Q: How does the starting nanobody sit on its target, a bacterial plasmid stabilization protein?

Target: MTQKYEMRSLVLTPKFKRAFRKFVKRNAVLQKRIEDTLQQMEADVFAPNLGTHKLSGKLDGLQSCSCGYDCRIVFSIEQDTESDDEVIVLLDIGTHDEVY

Starting nanobody: EVQLVESGGGLVQPGGSLRLSCAASRFDLQDYVVYWVRQAPGKGLEWVSEIGPLTPTTKYPDSVKGRFTISRDNAKNTLYLQMNSLRPEDTAVYYCAASEGSGRRGFRGKFDYRGQGTLVTVSS

Modelled complex:
Amino acid sequence: MTQKYEMRSLVLTPKFKRAFRKFVKRNAVLQKRIEDTLQQMEADVFAPNLGTHKLSGKLDGLQSCSCGYDCRIVFSIEQDTESDDEVIVLLDIGTHDEVY
Amino acid sequence: EVQLVESGGGLVQPGGSLRLSCAASRFDLQDYVVYWVRQAPGKGLEWVSEIGPLTPTTKYPDSVKGRFTISRDNAKNTLYLQMNSLRPEDTAVYYCAASEGSGRRGFRGKFDYRGQGTLVTVSS
Repeated sequence: MTQKYEMRSLVLTPKFKRAFRKFVKRNAVLQKRIEDTLQQMEADVFAPNLGTHKLSGKLDGLQSCSCGYDCRIVFSIEQDTESDDEVIVLLDIGTHDEVY
Repeated sequence: EVQLVESGGGLVQPGGSLRLSCAASRFDLQDYVVYWVRQAPGKGLEWVSEIGPLTPTTKYPDSVKGRFTISRDNAKNTLYLQMNSLRPEDTAVYYCAASEGSGRRGFRGKFDYRGQGTLVTVSS
């Protein structure tokens, strides 16, 4: 069965890597929840349960989605530099106050 | 400084199976897009499988889909390739590779890291 929707790959920025490690800090349940959210983003970043929306102000041009209670992932959707495929560039993760 | 070390290659009969391993040091595989690629004698590099950062999501070209399975053990910082139903055309040196970029760029451009390879020969 071919995929009905084209999946988008994830790209982690250095800021996202640091923020993720800090945010999940030995909390395996939270880490798993976020990893499940990332997998949902790969399948369909605009799925309703993710609550994806565009940001404004200093974050104009970026988007965010929910990874659970007081958990936000900030990202952009960009075209891969060497192909026509779109990728999800993960920029930041944390609480509402930490990312905005 | 960074090392990726492949192992598990060898001689196998058509229809047989092998499991390749790739141990990483000095960086976490889960933070990168990680690949198995192969190079048959006299040929260029061919993408064989891919696993994305942080998630279990995998991708395969049609040539190996259903026969090969990539997996990552984050605790051991090790990548695996389970190869089943092997065919003579699967004969190649197999490399693991990692890139911060999107998947297919690594096959045609630069990987950030690549191992030295392990030879798989599928022959009667």

A: Structures and effects on binding here all come from a prediction model, not from laboratory measurement. Numbering runs sequentially along each chain, without an antibody scheme.

The binder's CDR2 loop, from Pro53 to Thr57, lies across a hydrophobic patch including target Leu12, Phe20 and Leu38, with both threonines hydrogen-bonding to target Glu42. In CDR1, Asp28 and Asp31 form salt bridges with target Arg21. CDR3 makes polar contacts with target Lys17, Asp80 and Asp85.

Q: Round 1 makes the binder edits D28E and P56R. What happens?

A: Binder Asp28 pairs with target Arg21, and Pro56 rests against target Gln39. Predicted binding is weaker after the edits. Neither new side chain keeps a steady contact, so either loss could matter. The start remains the running best.

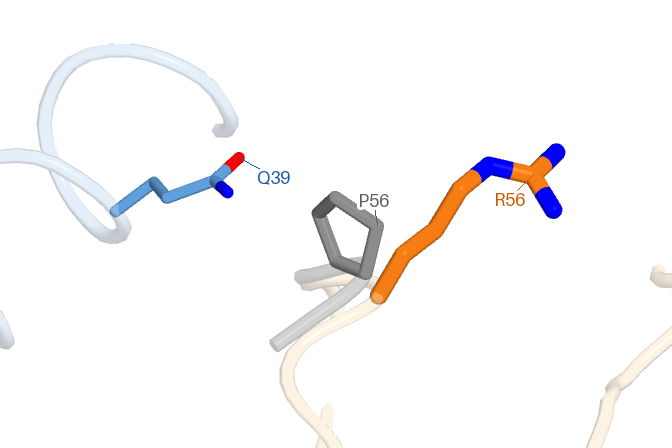
P56R beside target Gln39, with the old side chain in gray, the new one in orange and the target in blue. Only one of the repeated predictions is pictured each time, with dashes for its possible hydrogen bonds; some don't hold up in repeat predictions, and the text doesn't count them.

Q: What about P56R alone, in round 2?

A: This removes only the proline lying against target Gln39, and it is expected to hurt. The variant has no reliable pose. Proline restricts the backbone, so it may help hold CDR2 in shape.

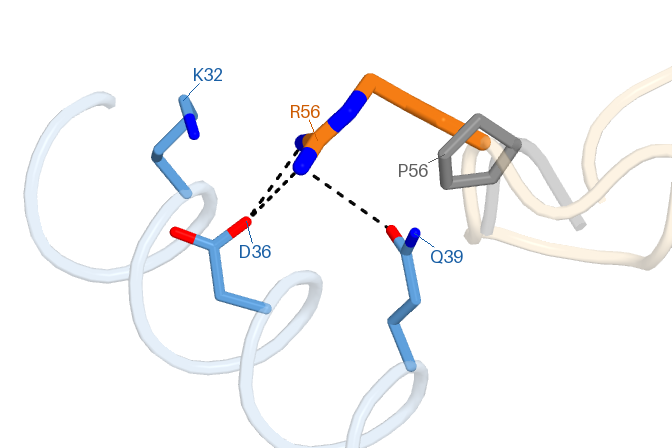
P56R with target Lys32, Asp36 and Gln39.

Q: Round 3 tries E100Y and S102R. How do they fare?

A: Binder Glu100 forms a salt bridge with target Lys17, and Ser102 hydrogen-bonds to target Asp80. The modelled interaction gets much weaker. The binder cannot be placed with confidence, so losing the charge pair is only a possible cause.

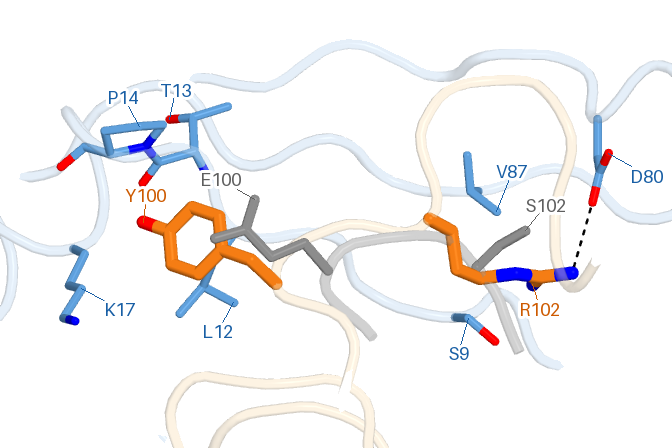
E100Y and S102R with target residues including Lys17 and Asp80.

Q: And D31L with G52S, in round 4?

A: Binder Asp31 touches target Lys17 and pairs with Arg21, while binder Gly52 has no steady contact. Predicted binding is far stronger, and both edits enter the running best.

Leu31 reaches target Leu12 and Phe20 as well as Lys17 and Arg21, whose long carbon stems can suit a nonpolar neighbor. Binder Ser52 adds a hydrogen bond to target Glu42. Both changes look useful, but their shares cannot be separated.

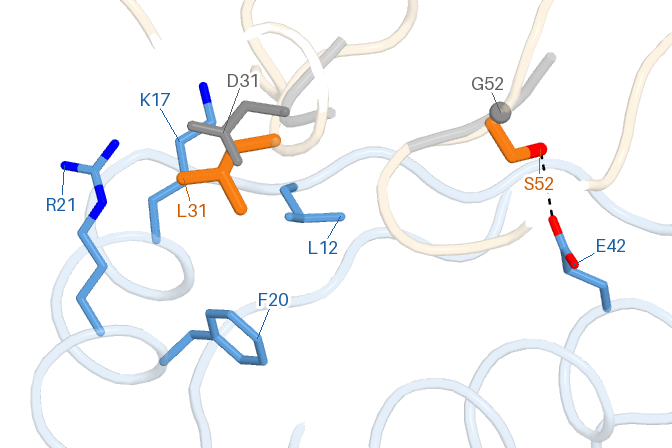
D31L and G52S with target Leu12, Lys17, Phe20, Arg21 and Glu42.

Q: What does G101R do in round 5?

A: Binder Gly101 only grazes target Val11. Predicted binding is essentially unchanged, so the edit is not kept. The arginine hydrogen-bonds to target Thr81, perhaps gaining too little to repay the ordering of a long, flexible side chain.

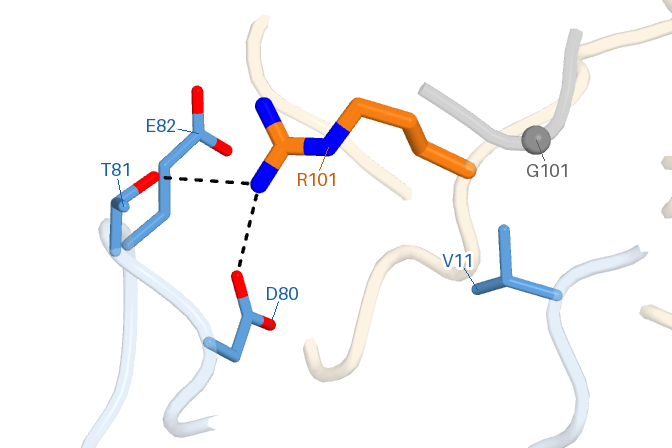
G101R with target Val11, Asp80, Thr81 and Glu82, the old binder overlaid on the new pose.

Q: Round 6 combines L31Q and S102Y. What follows?

A: Binder Leu31 sits among target Leu12, Lys17, Phe20 and Arg21, while binder Ser102 now just brushes target Val11. The pair is predicted to weaken binding greatly. No dependable pose emerges. Glutamine's polar amide may suit the leucine's site poorly, though the bulky tyrosine could also interfere.

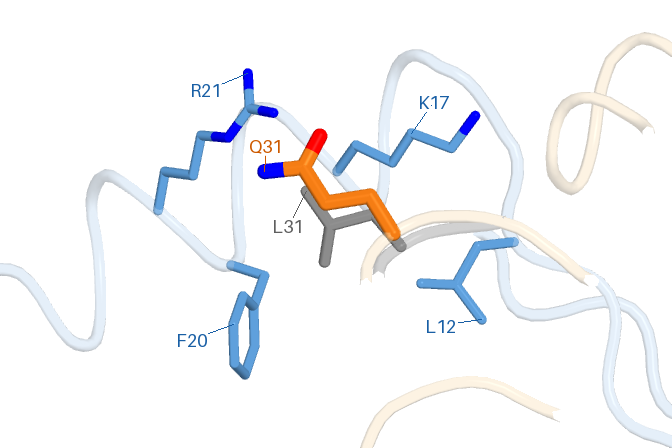
L31Q overlaid on the earlier design's pose, with target Leu12, Lys17, Phe20 and Arg21.

Q: How about L31D and G103L in round 7?

A: Binder Leu31 has those same neighbors, and Gly103 has no regular target partner. The variant is far inferior by the score. Asp31 touches target Lys17 and regains the Arg21 salt bridge, but loses Leu12 and Phe20. This suggests that nonpolar packing is worth more here than a charge pair, although G103L may contribute.

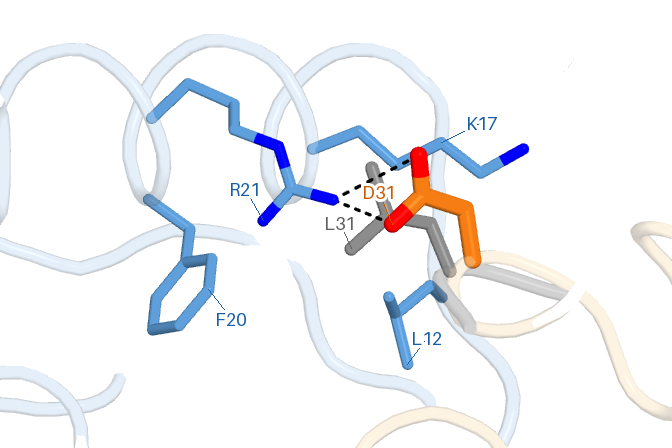
L31D with target Leu12, Lys17, Phe20 and Arg21.

Q: Round 8 brings T55K and R105E. What changes?

A: Binder Thr55 fits against target Leu38, Gln39 and Glu42, hydrogen-bonding to the last. Binder Arg105 makes no lasting contact. The modelled interaction gets weaker.

Lys55 keeps only target Gln39, and binder Glu105 finds no partner. Binder Ser52 loses its hydrogen bond, and Pro56 and Thr57 lose packing. Despite a charge that complements target Glu42, lysine seems too long to sit where threonine does.

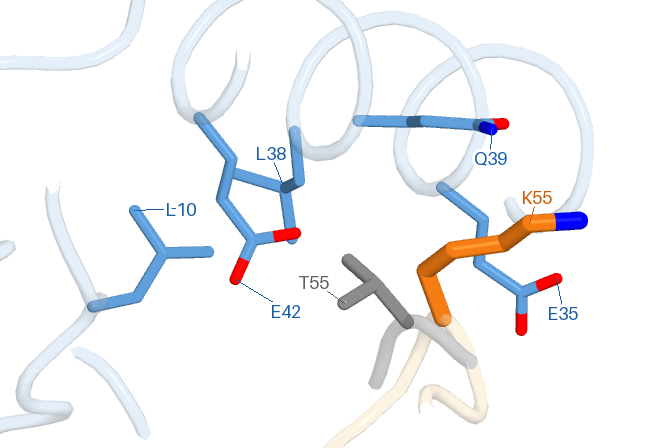
T55K with target residues including Leu38, Gln39 and Glu42.

Q: What comes of L54I and G106L in round 9?

A: Binder Leu54 nestles against target Leu12, Phe20 and Leu38, while binder Gly106 has no steady contact. These edits are expected to hurt. Ile54 keeps those partners and adds target Glu35, but binder Pro56 and Thr57 lose their packing on target Gln39 and Glu42. Branching nearer the backbone may shift CDR2, or losing the glycine may strain CDR3.

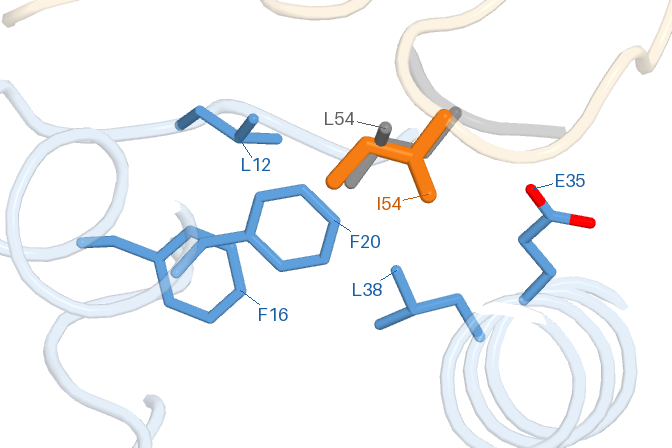
L54I with target Leu12, Phe16, Phe20, Glu35 and Leu38.

Q: And round 10, with L31I and F107M?

A: Binder Leu31 spans target Leu12, Lys17, Phe20 and Arg21, whereas binder Phe107 holds no consistent contact. Predicted binding is weaker. Ile31 retains only target Lys17, so shape seems to matter as well as hydrophobicity. Binder Met107 gains no contact, though it might affect the loop's structure.

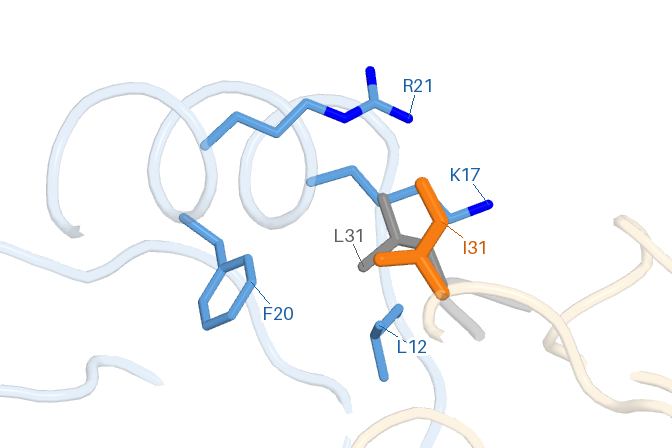
L31I with target Leu12, Lys17, Phe20 and Arg21.

Q: Round 11 pairs L54Y with P56T. What is the result?

A: Binder Leu54 occupies the hydrophobic patch, and Pro56 meets target Gln39. The modelled interaction gets much weaker, and the pose is uncertain. Tyrosine may be too large for the site, and removing proline may loosen the loop.

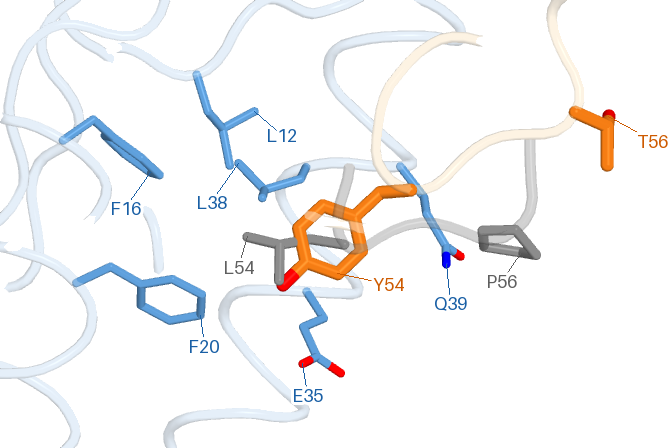
L54Y and P56T with target residues including Leu12, Phe20, Leu38 and Gln39.

Q: What about L54R and G103M in round 12?

A: Binder Leu54 contacts target Leu12, Phe20 and Leu38, while binder Gly103 lacks a steady partner. The edits are predicted to weaken binding sharply. There is no trustworthy pose to inspect, but burying a charge among nonpolar residues would probably be costly.

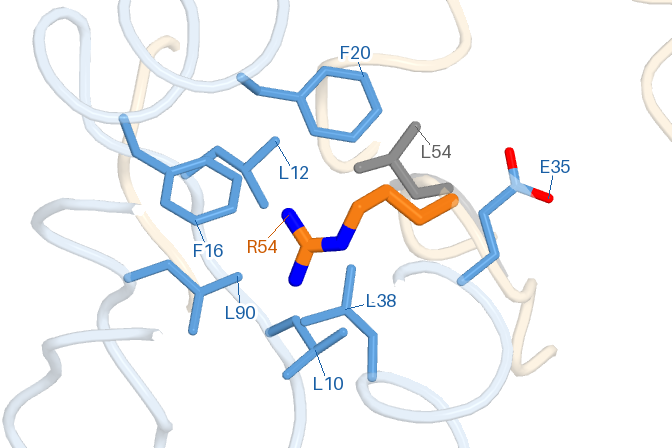
L54R overlaid on the earlier design's pose, with target residues including Leu12, Phe20 and Leu38.

Q: Round 13 makes L54V and R105K. How does that compare?

A: Again binder Leu54 starts in the patch, with Arg105 making no firm contact. The variant is far inferior by the score.

Val54 touches target Phe20, Glu35 and Leu38 but misses Leu12, as binder Leu31 now does too. Binder Ser52 and Thr55 lose their hydrogen bonds to target Glu42. A new backbone hydrogen bond from Thr55 to target Gln39 apparently cannot compensate, and binder Lys105 merely skims target Asp80 and Glu82.

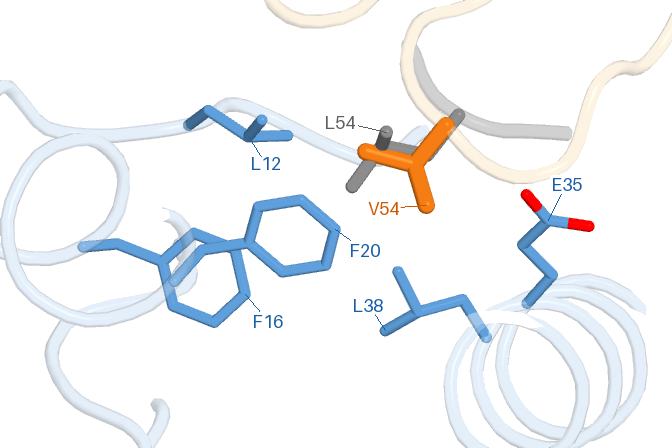
L54V with target Leu12, Phe16, Phe20, Glu35 and Leu38.

Q: What do Y32D and T55K do in round 14?

A: Binder Tyr32 leans on target Lys17, and Thr55 contacts target Leu38, Gln39 and Glu42. The combination is expected to hurt badly.

Asp32 gains a salt bridge to target Lys17, but Lys55, lying against target Glu35 and Gln39, comes close to the like charge of target Lys32. Binder Leu31 and Leu54 both lose target Leu12, and binder Ser52 loses its hydrogen bond. Repulsion and disturbed packing probably outweigh the new bridge.

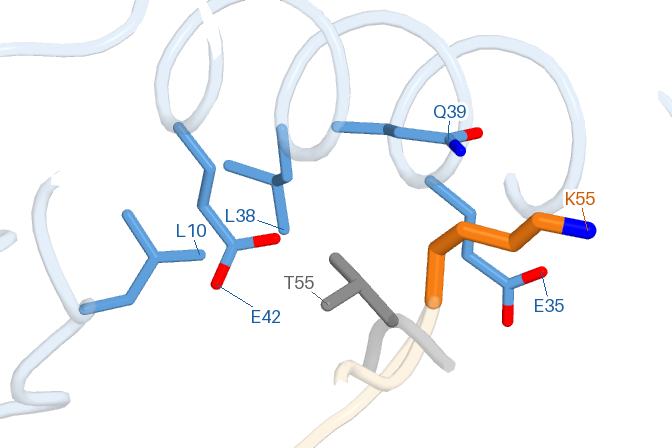
T55K with target Leu10, Glu35, Leu38, Gln39 and Glu42.

Q: And L54V by itself, in round 15?

A: It replaces the leucine touching target Leu12, Phe20 and Leu38. Predicted binding is much weaker, so this edit needs no help from R105K to do harm. Valine again trades target Leu12 for Glu35. Binder Ser52 and Thr55 lose their bonds to target Glu42, and binder Pro56 leaves target Gln39. Leucine's reach appears to seat the whole loop.

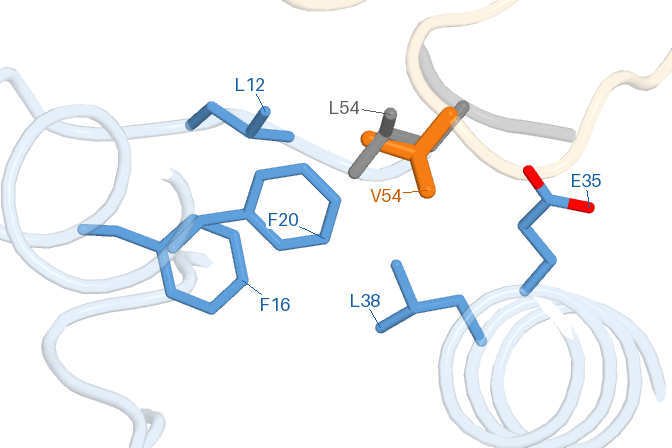
L54V among target Leu12, Phe16, Phe20, Glu35 and Leu38.

Q: Round 16 tries L31E and E100M. What happens?

A: Binder Leu31 covers target Leu12, Lys17, Phe20 and Arg21, and binder Glu100 pairs with that lysine. The modelled interaction gets far weaker, with no convincing placement. A charge at the nonpolar site and removal of the salt bridge are both plausible causes.

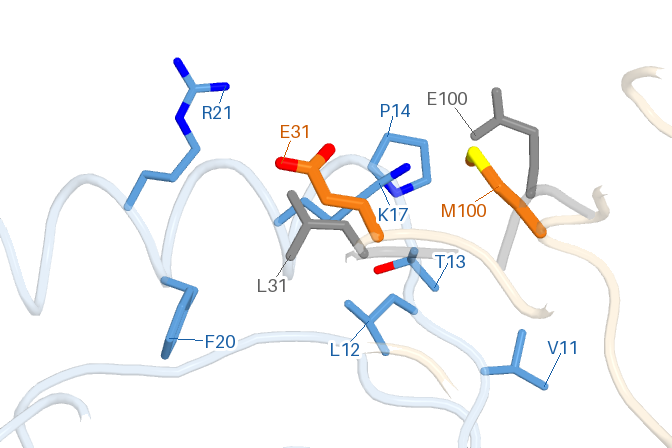
L31E and E100M with target residues including Leu12, Lys17, Phe20 and Arg21.

Q: How do D28E and Q30L fare in round 17?

A: In the running best, binder Asp28 scarcely reaches target Arg21, and binder Gln30 brushes target Gln31 and Glu35. The pair is predicted to strengthen binding and is carried forward.

Glu28 forms a salt bridge with target Arg21, plausibly through its extra length, while Leu30 keeps the same faint contacts. Neither edit is isolated. D28E makes no such bridge in round 1, so its effect may depend on the surrounding sequence.

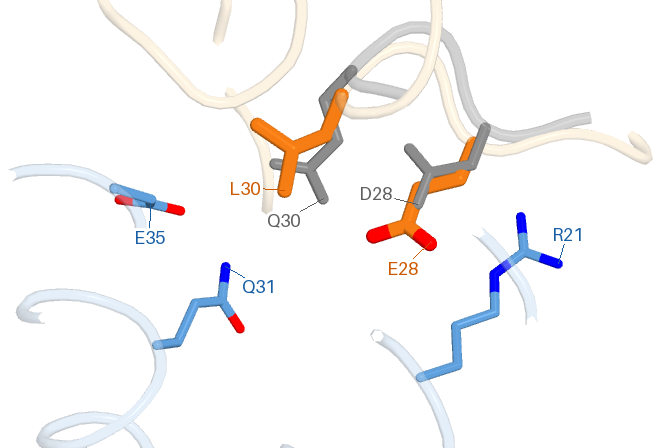
D28E and Q30L with target Arg21, Gln31 and Glu35.

Q: Round 18 introduces R104Y and R105K. What is the effect?

A: Binder Arg104 now lies against target Asp80, and Arg105 lightly touches target Ser9. Predicted binding stays about level, and the running best stands. Neither replacement holds a contact, suggesting that these arginines add little at the interface.

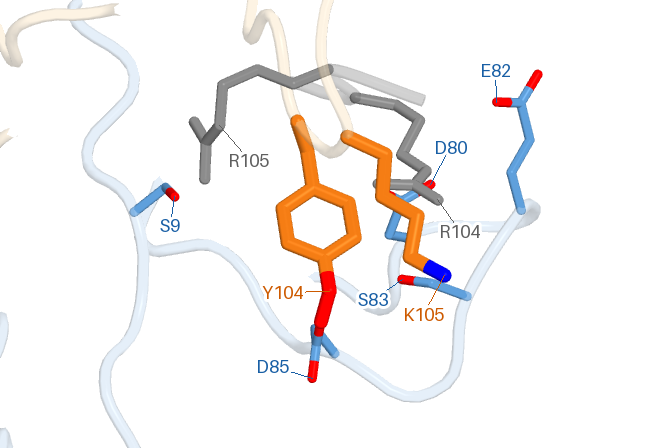
R104Y and R105K with target Ser9, Asp80, Glu82, Ser83 and Asp85.

Q: What does G101R do on this running best, in round 19?

A: Binder Gly101 makes only glancing contact with target Val11 and Leu12. The modelled interaction gets stronger, and the edit is kept. Arg101 lies along target Val11 and forms a salt bridge with target Glu78, using both its stem and its charge. In round 5 it hydrogen-bonds to target Thr81 instead, to no clear benefit. The intervening CDR1 edits may alter its approach, but the contacts do not show how.

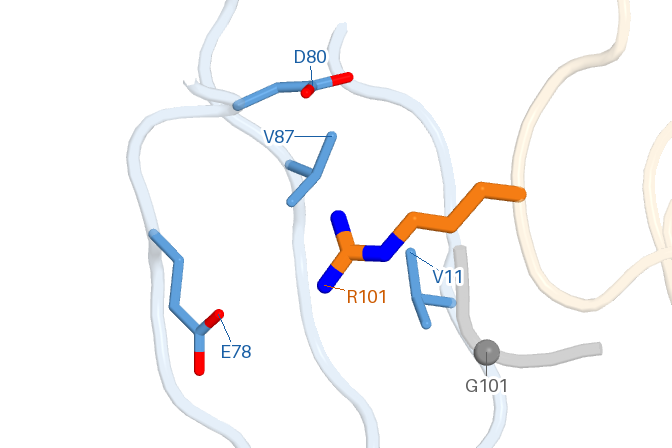
G101R with target Val11, Glu78, Asp80 and Val87, the old binder overlaid on the new pose.

Q: Which design is best overall?

A: The round 19 design, carrying D28E, Q30L, D31L, G52S and G101R. Its predicted binding is far stronger than the start's, and its interface is modelled with confidence.

Final nanobody: EVQLVESGGGLVQPGGSLRLSCAASRFELLLYVVYWVRQAPGKGLEWVSEISPLTPTTKYPDSVKGRFTISRDNAKNTLYLQMNSLRPEDTAVYYCAASERSGRRGFRGKFDYRGQGTLVTVSS

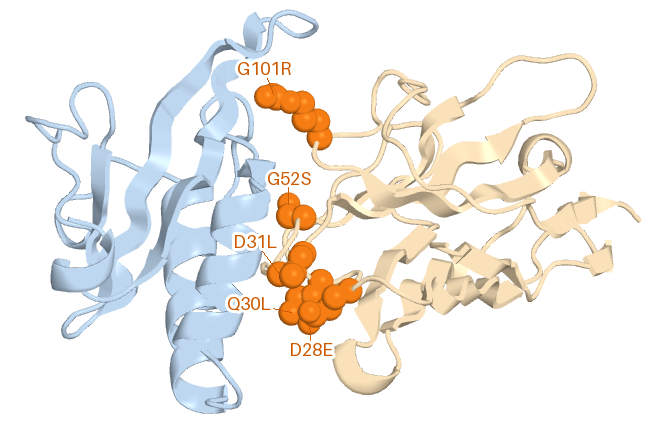
The whole final complex, with the target in pale blue, the binder in pale orange and side chains that differ from the start as orange spheres.

Q: What does this target want from a binder?

A: The predictions favor leucines at binder positions 31 and 54, both covering target Leu12 and Phe20, with Leu54 also reaching target Leu38. Beside them, they favor small hydroxyl side chains at binder positions 52, 55 and 57 to hydrogen-bond with target Glu42, and proline at 56 against target Gln39.

Around that core, the favored design has long side chains of complementary charge: binder Glu28 for target Arg21 and, with the CDR1 edits present, binder Arg101 for target Glu78. Binder Tyr32 packs against target Lys17, and binder Lys59 hydrogen-bonds to target Ser9.

The predictions argue most directly against valine at binder position 54 and arginine at 56. Paired edits also caution against polar or charged residues at 31, isoleucine at 31 or 54, tyrosine or arginine at 54, lysine at 55 and replacing Glu100. A new salt bridge is not expected to pay off if it costs the hydrophobic packing or the hydrogen bonds to target Glu42.